# Redesigning a minibinder for GTP cyclohydrolase 1

The target was GTP cyclohydrolase 1 from Archaea.

Target sequence: MDEERVKKLVRELIIEVGEDPTREGLRETPERIANMYQEIFSGYDSDSELAVQFSEDSDVVVARDIQFYSMCEHHMLPFFGKIHIAYSPNGRVFGISKLVRLVEKYSKRLQIQERLTKNIADELYSQGVKGVVVLADAEHLCMKMRGVRNDATLSSSAFRGIYENKEDKESIMTLIRKRASDSAY

Starting binder: GRRREEERSRARLRRRYRGWSKAQLILALLIAMQEFFENAPRMSWAELRASGRRLRYVITVVYELMSQ

Predicted complex (target, then binder):
């Protein structure tokens, strides 16, 4: 992302809406907005690699409560929440920091929540693990304010490999709902 | 958070934004989003939810006022 170009575009937006970008309250706004976009759209430039770490045998790895924030592509307003990842290794495991970076790669973009879960699941599954589960629970700050409660959450999920089977899916969902990550990393 | 505190927060924002143009309201929203994302990497879950609630109040009031 070209920070100077983004600053220029934000200045032009301020002028177009009929405001003065040189007034005290707006003087730093182009830089602050450009920094915001650098942060929330950094997933497009991510070189996040699921670098293989040589590993212990494990039946299931669960990483719970990975905090995330993202930008809804329909309104460019935030959604944020927690992502849980479970996978069944095939001779290799990945460190928790790599799973967090994988989440950031796909969440720091213009997104819809359902695509976010699919993106993470597909990339992790492409590494040859036996199965993947990705769950996301998030609050959306967009115009769906007509819900029953202001703090309503949307849940989305993706299942790949062995976890597409109903019995394995139910078992892994029960495990994910239990307290505490058992990650060795 | 009580529901009464939420209504007080929105009432304060309505008073603050009274008489603002649609352009000023759009910019207020952009600035509030900037504050949310700038701080999000360092927030605990509880802090992120609280920050999200504050941003939701701004969004709600801005959309309310722009619809008038």

All structures and binding outcomes here were predicted by computer, and none was measured.

## 1. E6D+L30Y

The first design changed the binder's Glu6, which had no stable contact with the target, and Leu30, which rested against target Ile33 from the second helix. It came out behind the starting design in the prediction.

Asp6 made no lasting contact either, and Tyr30 only grazed target Ile33. A larger, more polar ring may have suited this hydrophobic spot less well than leucine.

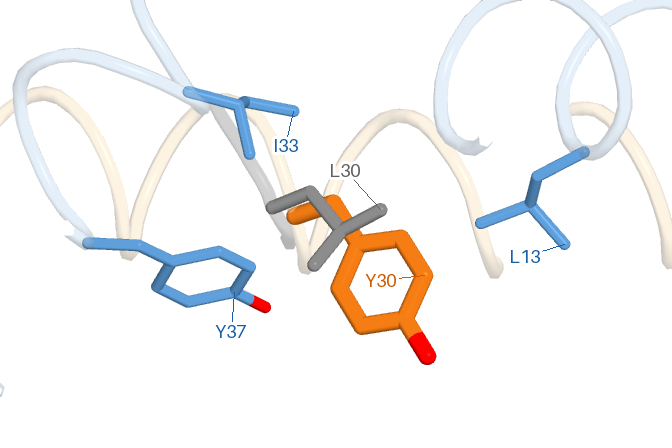
L30Y, with the old side chain in gray, the new one in orange and target Leu13, Ile33 and Tyr37 in blue. Only one of the repeated predictions is pictured each time, with dashes for its possible hydrogen bonds; the text counts only contacts that most of the models share.

## 2. Q34L+L48G

Binder Gln34 lay against target Arg32, Ile33 and Met36, while Leu48, in the third helix, met target Gln67 and Phe80. Predicted binding was greatly reduced.

The binder could no longer be placed reliably on the target. Glycine removes a packing side chain and tends to weaken a helix, although losing the polar glutamine may also have mattered.

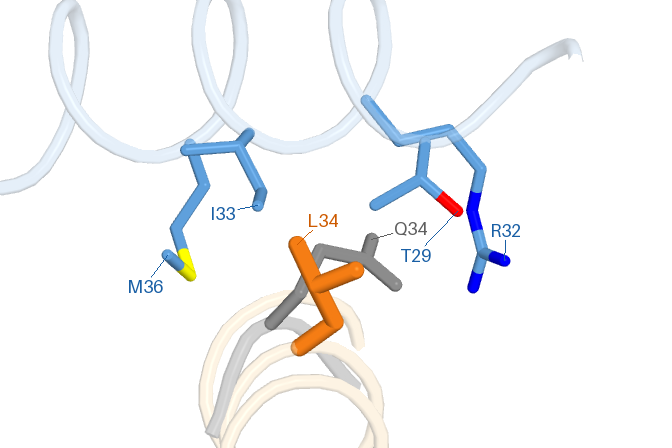
Q34L beside target Thr29, Arg32, Ile33 and Met36.

## 3. R10L+F37Y

Arg10, in the binder's first helix, had no regular partner on the target. Phe37, in the second, sat among target Met36, Ile40, Tyr69, Met71 and Pro78. This design came out ahead in the prediction, and both changes were carried forward.

Tyr37 kept those neighbors and added a hydrogen bond to the backbone of target Ser70, while Leu10 stayed out of the interface. Binder Met33 lost its contact with target Pro78. The gain plausibly came from adding a well-placed hydroxyl to a ring that already fitted, though F37Y was not tested alone.

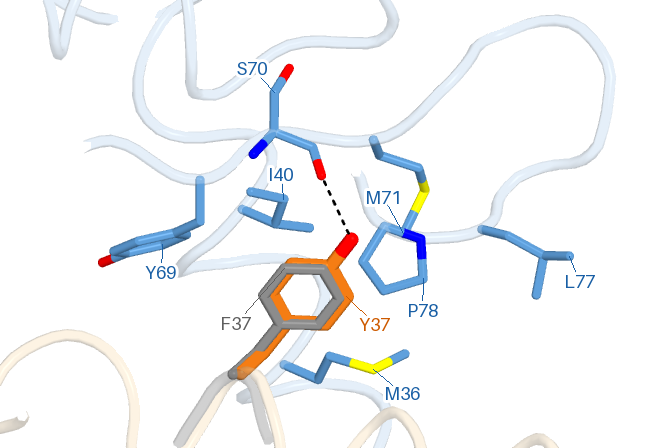
F37Y among target Met36, Ile40, Tyr69, Ser70, Met71 and Pro78.

## 4. L27K+L55M

In the best design so far, Leu27 touched target Val17 and Glu19, and Leu55, in the third helix, touched target Pro78 and Leu141. Replacing both put the design far behind in the prediction.

No dependable binding arrangement emerged. Lysine may have brought a charge too close to target Val17, or the more flexible methionine may have packed less neatly than leucine.

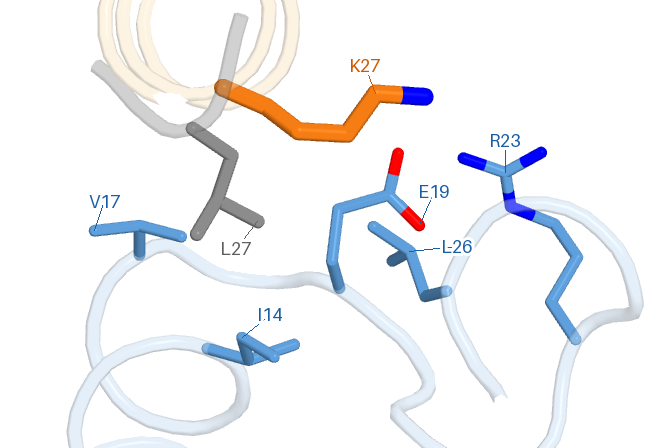
L27K near target Ile14, Val17, Glu19 and Leu26.

## 5. F36Y+P41F

Binder Phe36 leaned on target Pro78 and Phe80. Pro41, in the loop between the second and third helices, lay against target Tyr69. With both changed, predicted binding was sharply reduced.

The binder's position became uncertain. A hydroxyl at position 36 may have found no partner on that nonpolar patch, and removing proline could have loosened the loop.

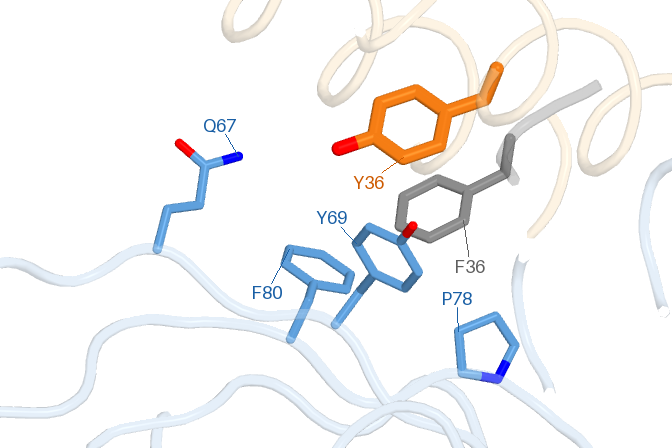
F36Y with target Gln67, Tyr69, Pro78 and Phe80.

## 6. A23I+R49E

Ala23, early in the binder's second helix, contacted target Val17. Arg49, in the third, only brushed target Phe80 and Glu139, though it had formed a salt bridge with Glu139 in the starting design. The prediction placed this pair well behind the best design so far.

There was no trustworthy complex to inspect. Isoleucine may have been too bulky for alanine's place, and glutamate would be expected to repel target Glu139.

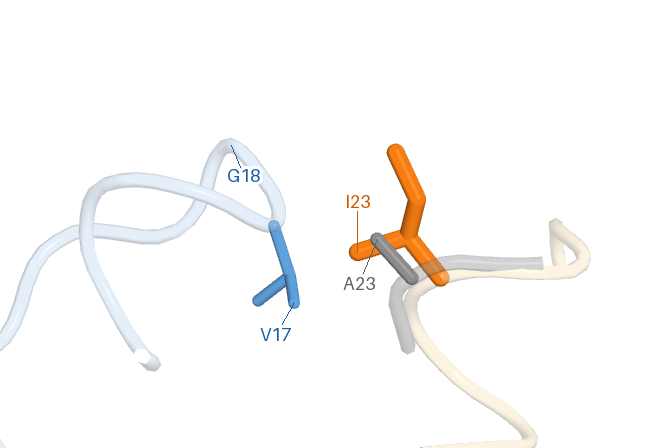
A23I next to target Val17 and Gly18.

## 7. A40M+L55Y

This design enlarged binder Ala40, which touched target Tyr69, and binder Leu55, which sat against target Pro78 and Leu141. Predicted binding was much reduced, and no clear docking position remained. Either larger side chain could have crowded the interface.

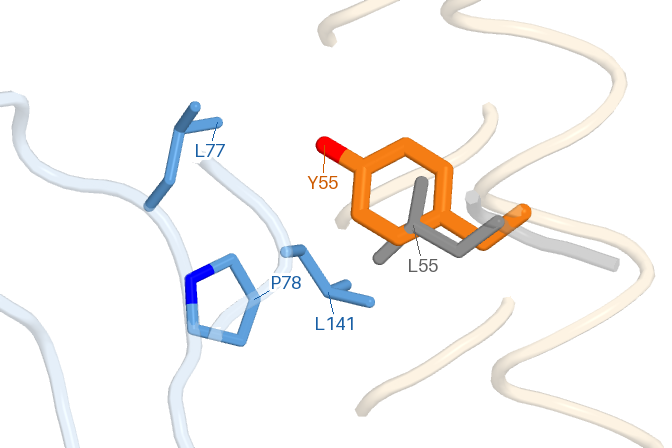
L55Y beside target Leu77, Pro78 and Leu141.

## 8. L29R+T60I

Both binder residues were on the fringe of the interface: Leu29 skimmed target Leu77, and Thr60 just reached target Met145. Predicted binding improved, making this the best design so far.

Arg29 had no persistent contact, but Ile60 settled against target Met145. Binder Ile31 also gained contact with target Thr29, and binder Met33 with target Met36 and Met71. Isoleucine is a more natural neighbor for methionine than polar threonine is, which may explain part of the gain, although the arginine could have contributed indirectly.

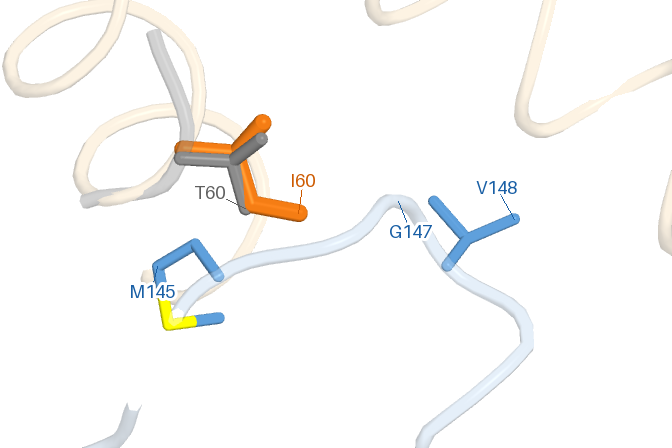
T60I near target Met145, Gly147 and Val148.

## 9. P41L+I60T

The binder's loop residue Pro41, which lay on target Tyr69, became leucine, and Ile60, which contacted target Met145, returned to threonine. The design fell far behind in the prediction.

Its placement on the target was unreliable. Earlier designs had docked with Thr60, so suspicion fell more on losing proline, whose ring restricts the backbone and may have held the loop in shape.

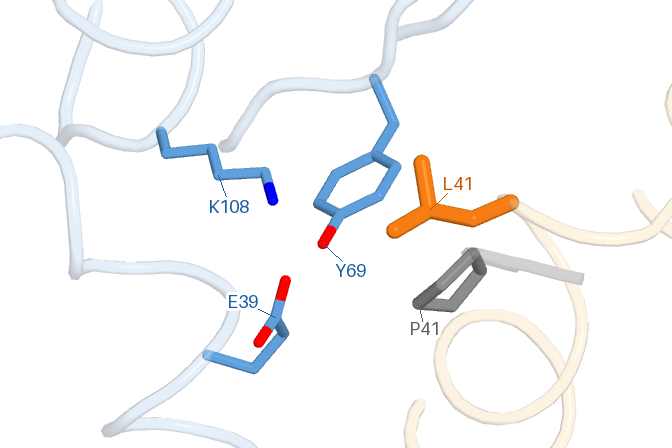
P41L with target Glu39, Tyr69 and Lys108.

## 10. Y37F+R49A

Binder Tyr37 was hydrogen bonded to the backbone of target Ser70, and binder Arg49 formed a salt bridge with target Glu139. Changing them together reduced predicted binding by a wide margin.

Phe37 kept the ring's packing but lacked the hydrogen bond, and Ala49 made only glancing contact with target Phe80. The lost polar interactions probably mattered, though their shares could not be separated.

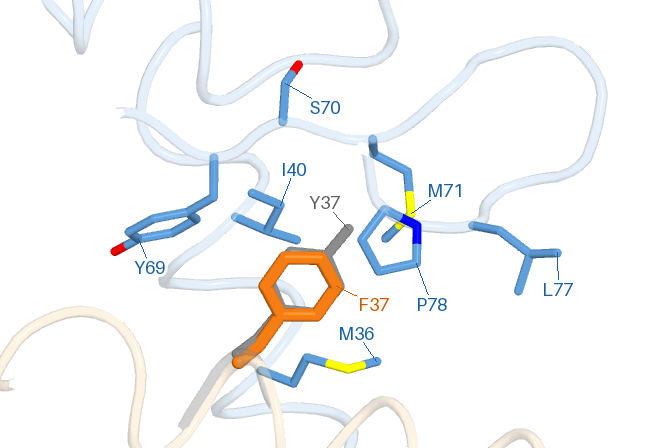
Y37F among target Met36, Ile40, Tyr69, Ser70, Met71 and Pro78.

## 11. F36W+L55Q

Binder Phe36 and Leu55 both touched target Pro78, with the former also reaching target Phe80 and the latter target Leu141. Their replacements came out far behind in the prediction.

No convincing complex formed. Tryptophan may have been too large, and glutamine would have brought a polar amide to a hydrophobic surface.

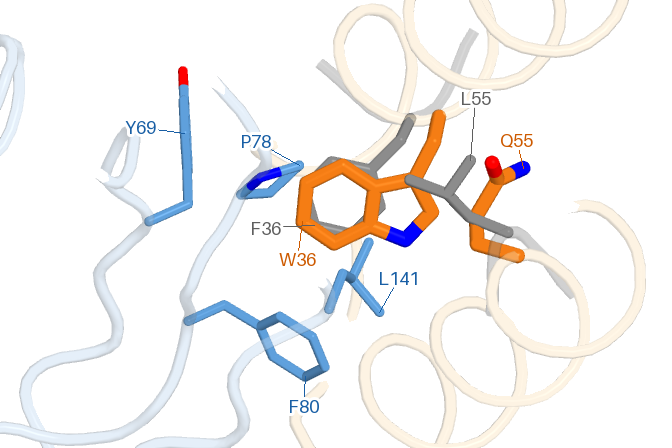
F36W+L55Q with target Tyr69, Pro78, Phe80 and Leu141.

## 12. S9E+M33V

Ser9, in the binder's first helix, had no consistent target contact. Met33, in the second, reached target Met36, Met71, Leu77 and Pro78. The design came out ahead in the prediction, and both changes were kept.

Glu9 stayed out of the interface, and Val33 touched only target Pro78. Binder Tyr37 gained packing against target Ser70, while binder Arg56 traded target Leu141 for Lys144. The contacts did not readily explain the gain, though a shorter side chain may have let its neighbors settle better.

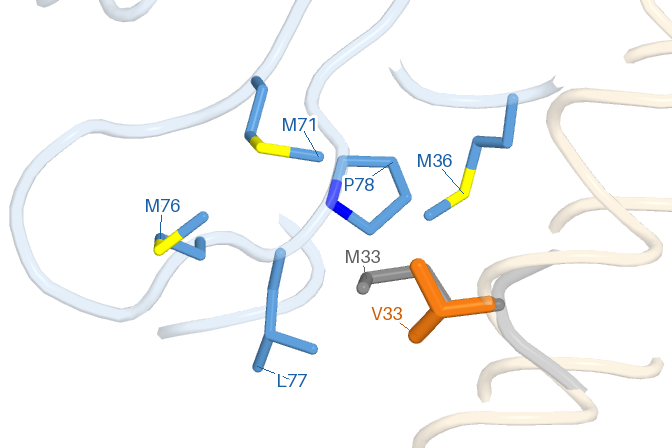
M33V beside target Met36, Met71, Met76, Leu77 and Pro78.

## 13. Q34M+F36S

Binder Gln34 faced the target helix carrying Arg32, Ile33 and Met36, while binder Phe36 covered target Pro78 and Phe80. Predicted binding was heavily reduced with this pair.

The binder had no well-defined position. Serine would leave most of the phenyl ring's space empty, a likely cost, but replacing Gln34 may have hurt too.

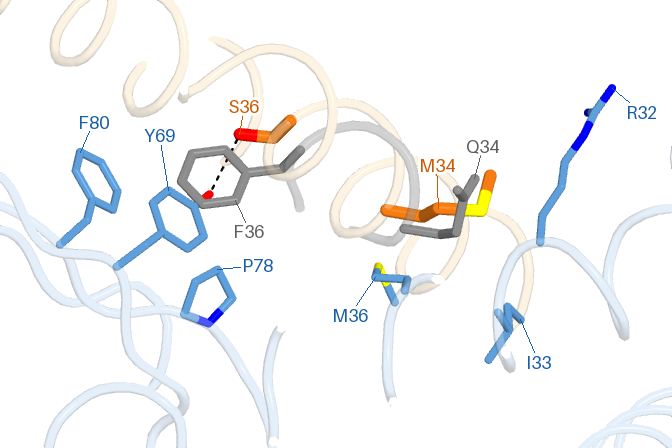
Q34M+F36S with target Arg32, Ile33, Met36, Tyr69, Pro78 and Phe80.

## 14. L55F+R56K

In the binder's third helix, Leu55 contacted target Pro78 and Leu141, and Arg56 lay along target Lys144 and formed a salt bridge with target Asp151. The prediction put this design behind the best design so far.

Phe55 kept leucine's partners. Lys56 instead paired with target Glu139, touched Leu141 and hydrogen bonded to the backbone of Asn150. Binder Arg49 gained a salt bridge with target Asp151, binder Phe36 reached target Leu141, and binder Ile59 lost target Leu77. The new contacts brought no net benefit, perhaps because the rearranged surface fitted less well.

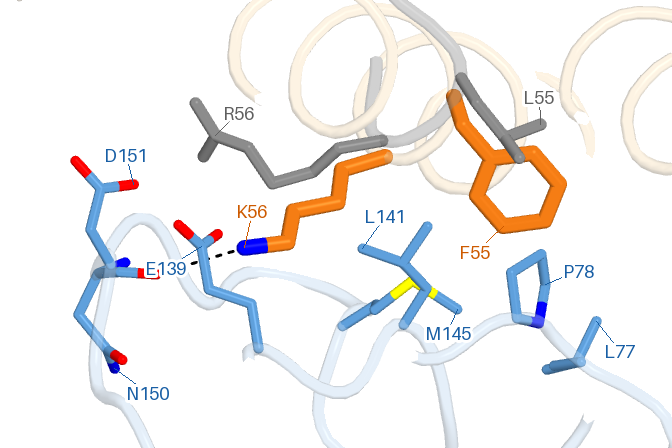
L55F+R56K near target Pro78, Glu139, Leu141, Asn150 and Asp151.

## 15. R49D+I59V

Binder Arg49 was paired with target Glu139, and binder Ile59 nestled among target Leu77, Leu141 and Met145. After these changes, predicted binding was greatly reduced.

Asp49 placed a negative charge near target Glu139. Val59 touched target Lys144 and Met145 but no longer Leu77 or Leu141, although binder Arg56 picked up the latter. Charge repulsion and thinner hydrophobic packing were both plausible causes.

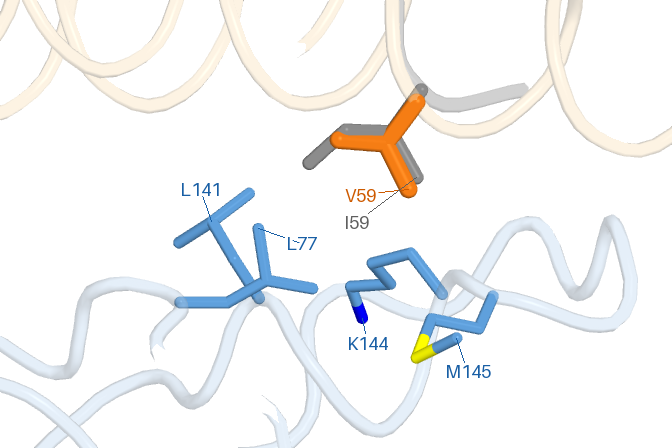
I59V among target Leu77, Leu141, Lys144 and Met145.

## 16. F36L+L55P

This design changed binder Phe36 and Leu55, which together covered target Pro78, Phe80 and Leu141. It landed far behind in the prediction, without a reliable bound structure.

Proline probably disrupted the third helix, since it cannot donate a backbone hydrogen bond. Leucine may also have been a poor substitute for the flat ring at position 36.

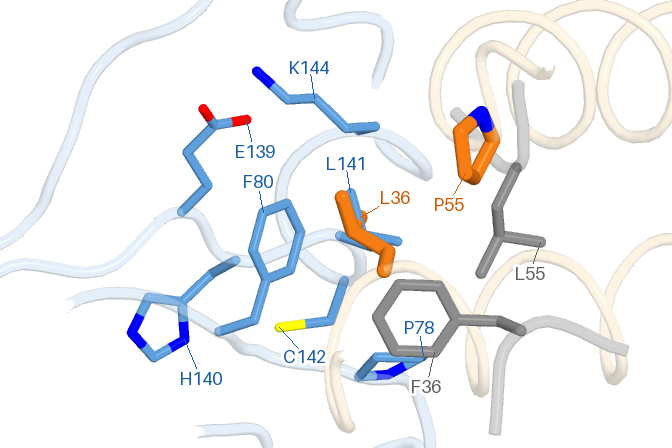
F36L+L55P, overlaid on the earlier design's pose, with target Pro78, Phe80, Glu139 and Leu141.

## 17. A23F+L55V

Binder Ala23 sat against target Val17, and binder Leu55 against target Pro78 and Leu141. Enlarging the first and shortening the second strongly reduced predicted binding.

Where the binder would sit was unclear. Phenylalanine may not have fitted at position 23, while valine has less reach than leucine and is less favorable in a helix.

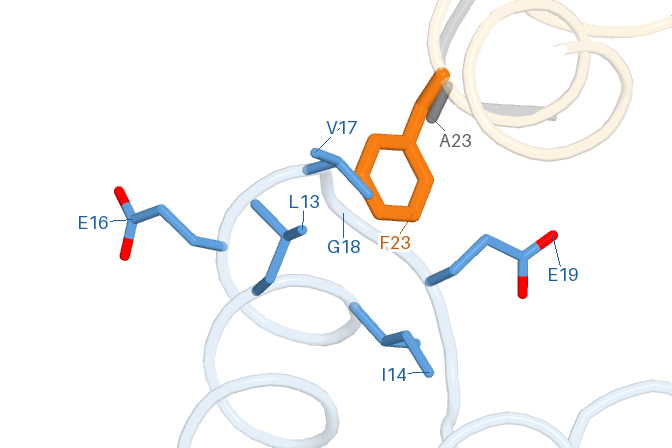
A23F, overlaid on the earlier design's pose, with target Leu13, Ile14, Val17 and Glu19.

## The final design

The best overall was design 12, which carried S9E+R10L+L29R+M33V+F37Y+T60I. It came out far ahead of the start in the prediction, with a confidently modelled interface.

Final sequence: GRRREEERELARLRRRYRGWSKAQLILARLIAVQEFYENAPRMSWAELRASGRRLRYVIIVVYELMSQ

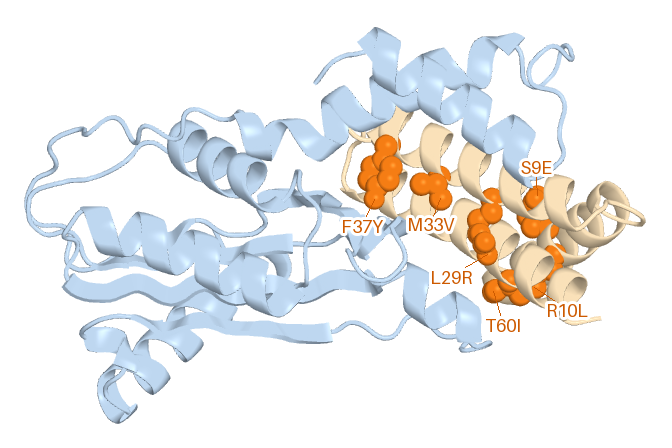
The whole final complex, with the target in pale blue, the binder in pale orange and side chains that differ from the start as orange spheres.

## What this target wants from a binder

The predictions favored a hydrophobic center built from the binder's second and third helices. Tyrosine at position 37 filled the pocket around target Met36, Tyr69 and Met71 while hydrogen bonding to the backbone of Ser70. Compact Val33, aromatic Phe36 and aliphatic Leu55 and Ile59 together covered target Leu77, Pro78, Phe80 and Leu141. Nearby, binder Trp45 (never varied) and Leu48 met target Gln67 and Phe80.

Around that center, the favored binder kept small Ala23 and nonpolar Leu27 against target Val17, Leu30 and Gln34 against target Ile33, and Ala40 and Pro41 against target Tyr69. Its charges were complementary: Arg49, Arg56 and Glu64 paired with target Glu139, Asp151 and Arg149, respectively. Binder Ile60 also ended up against target Arg149.

Because the changes came in pairs, lessons about single positions remain inferences. With that limit, the predictions argued against bulk at binder position 23, a charge at 27, glycine at 48 and an acidic residue at 49. They also favored leaving Gln34, Phe36, Pro41 and Leu55 alone, since every design that replaced one of them came out behind, even when the new side chain was chemically similar.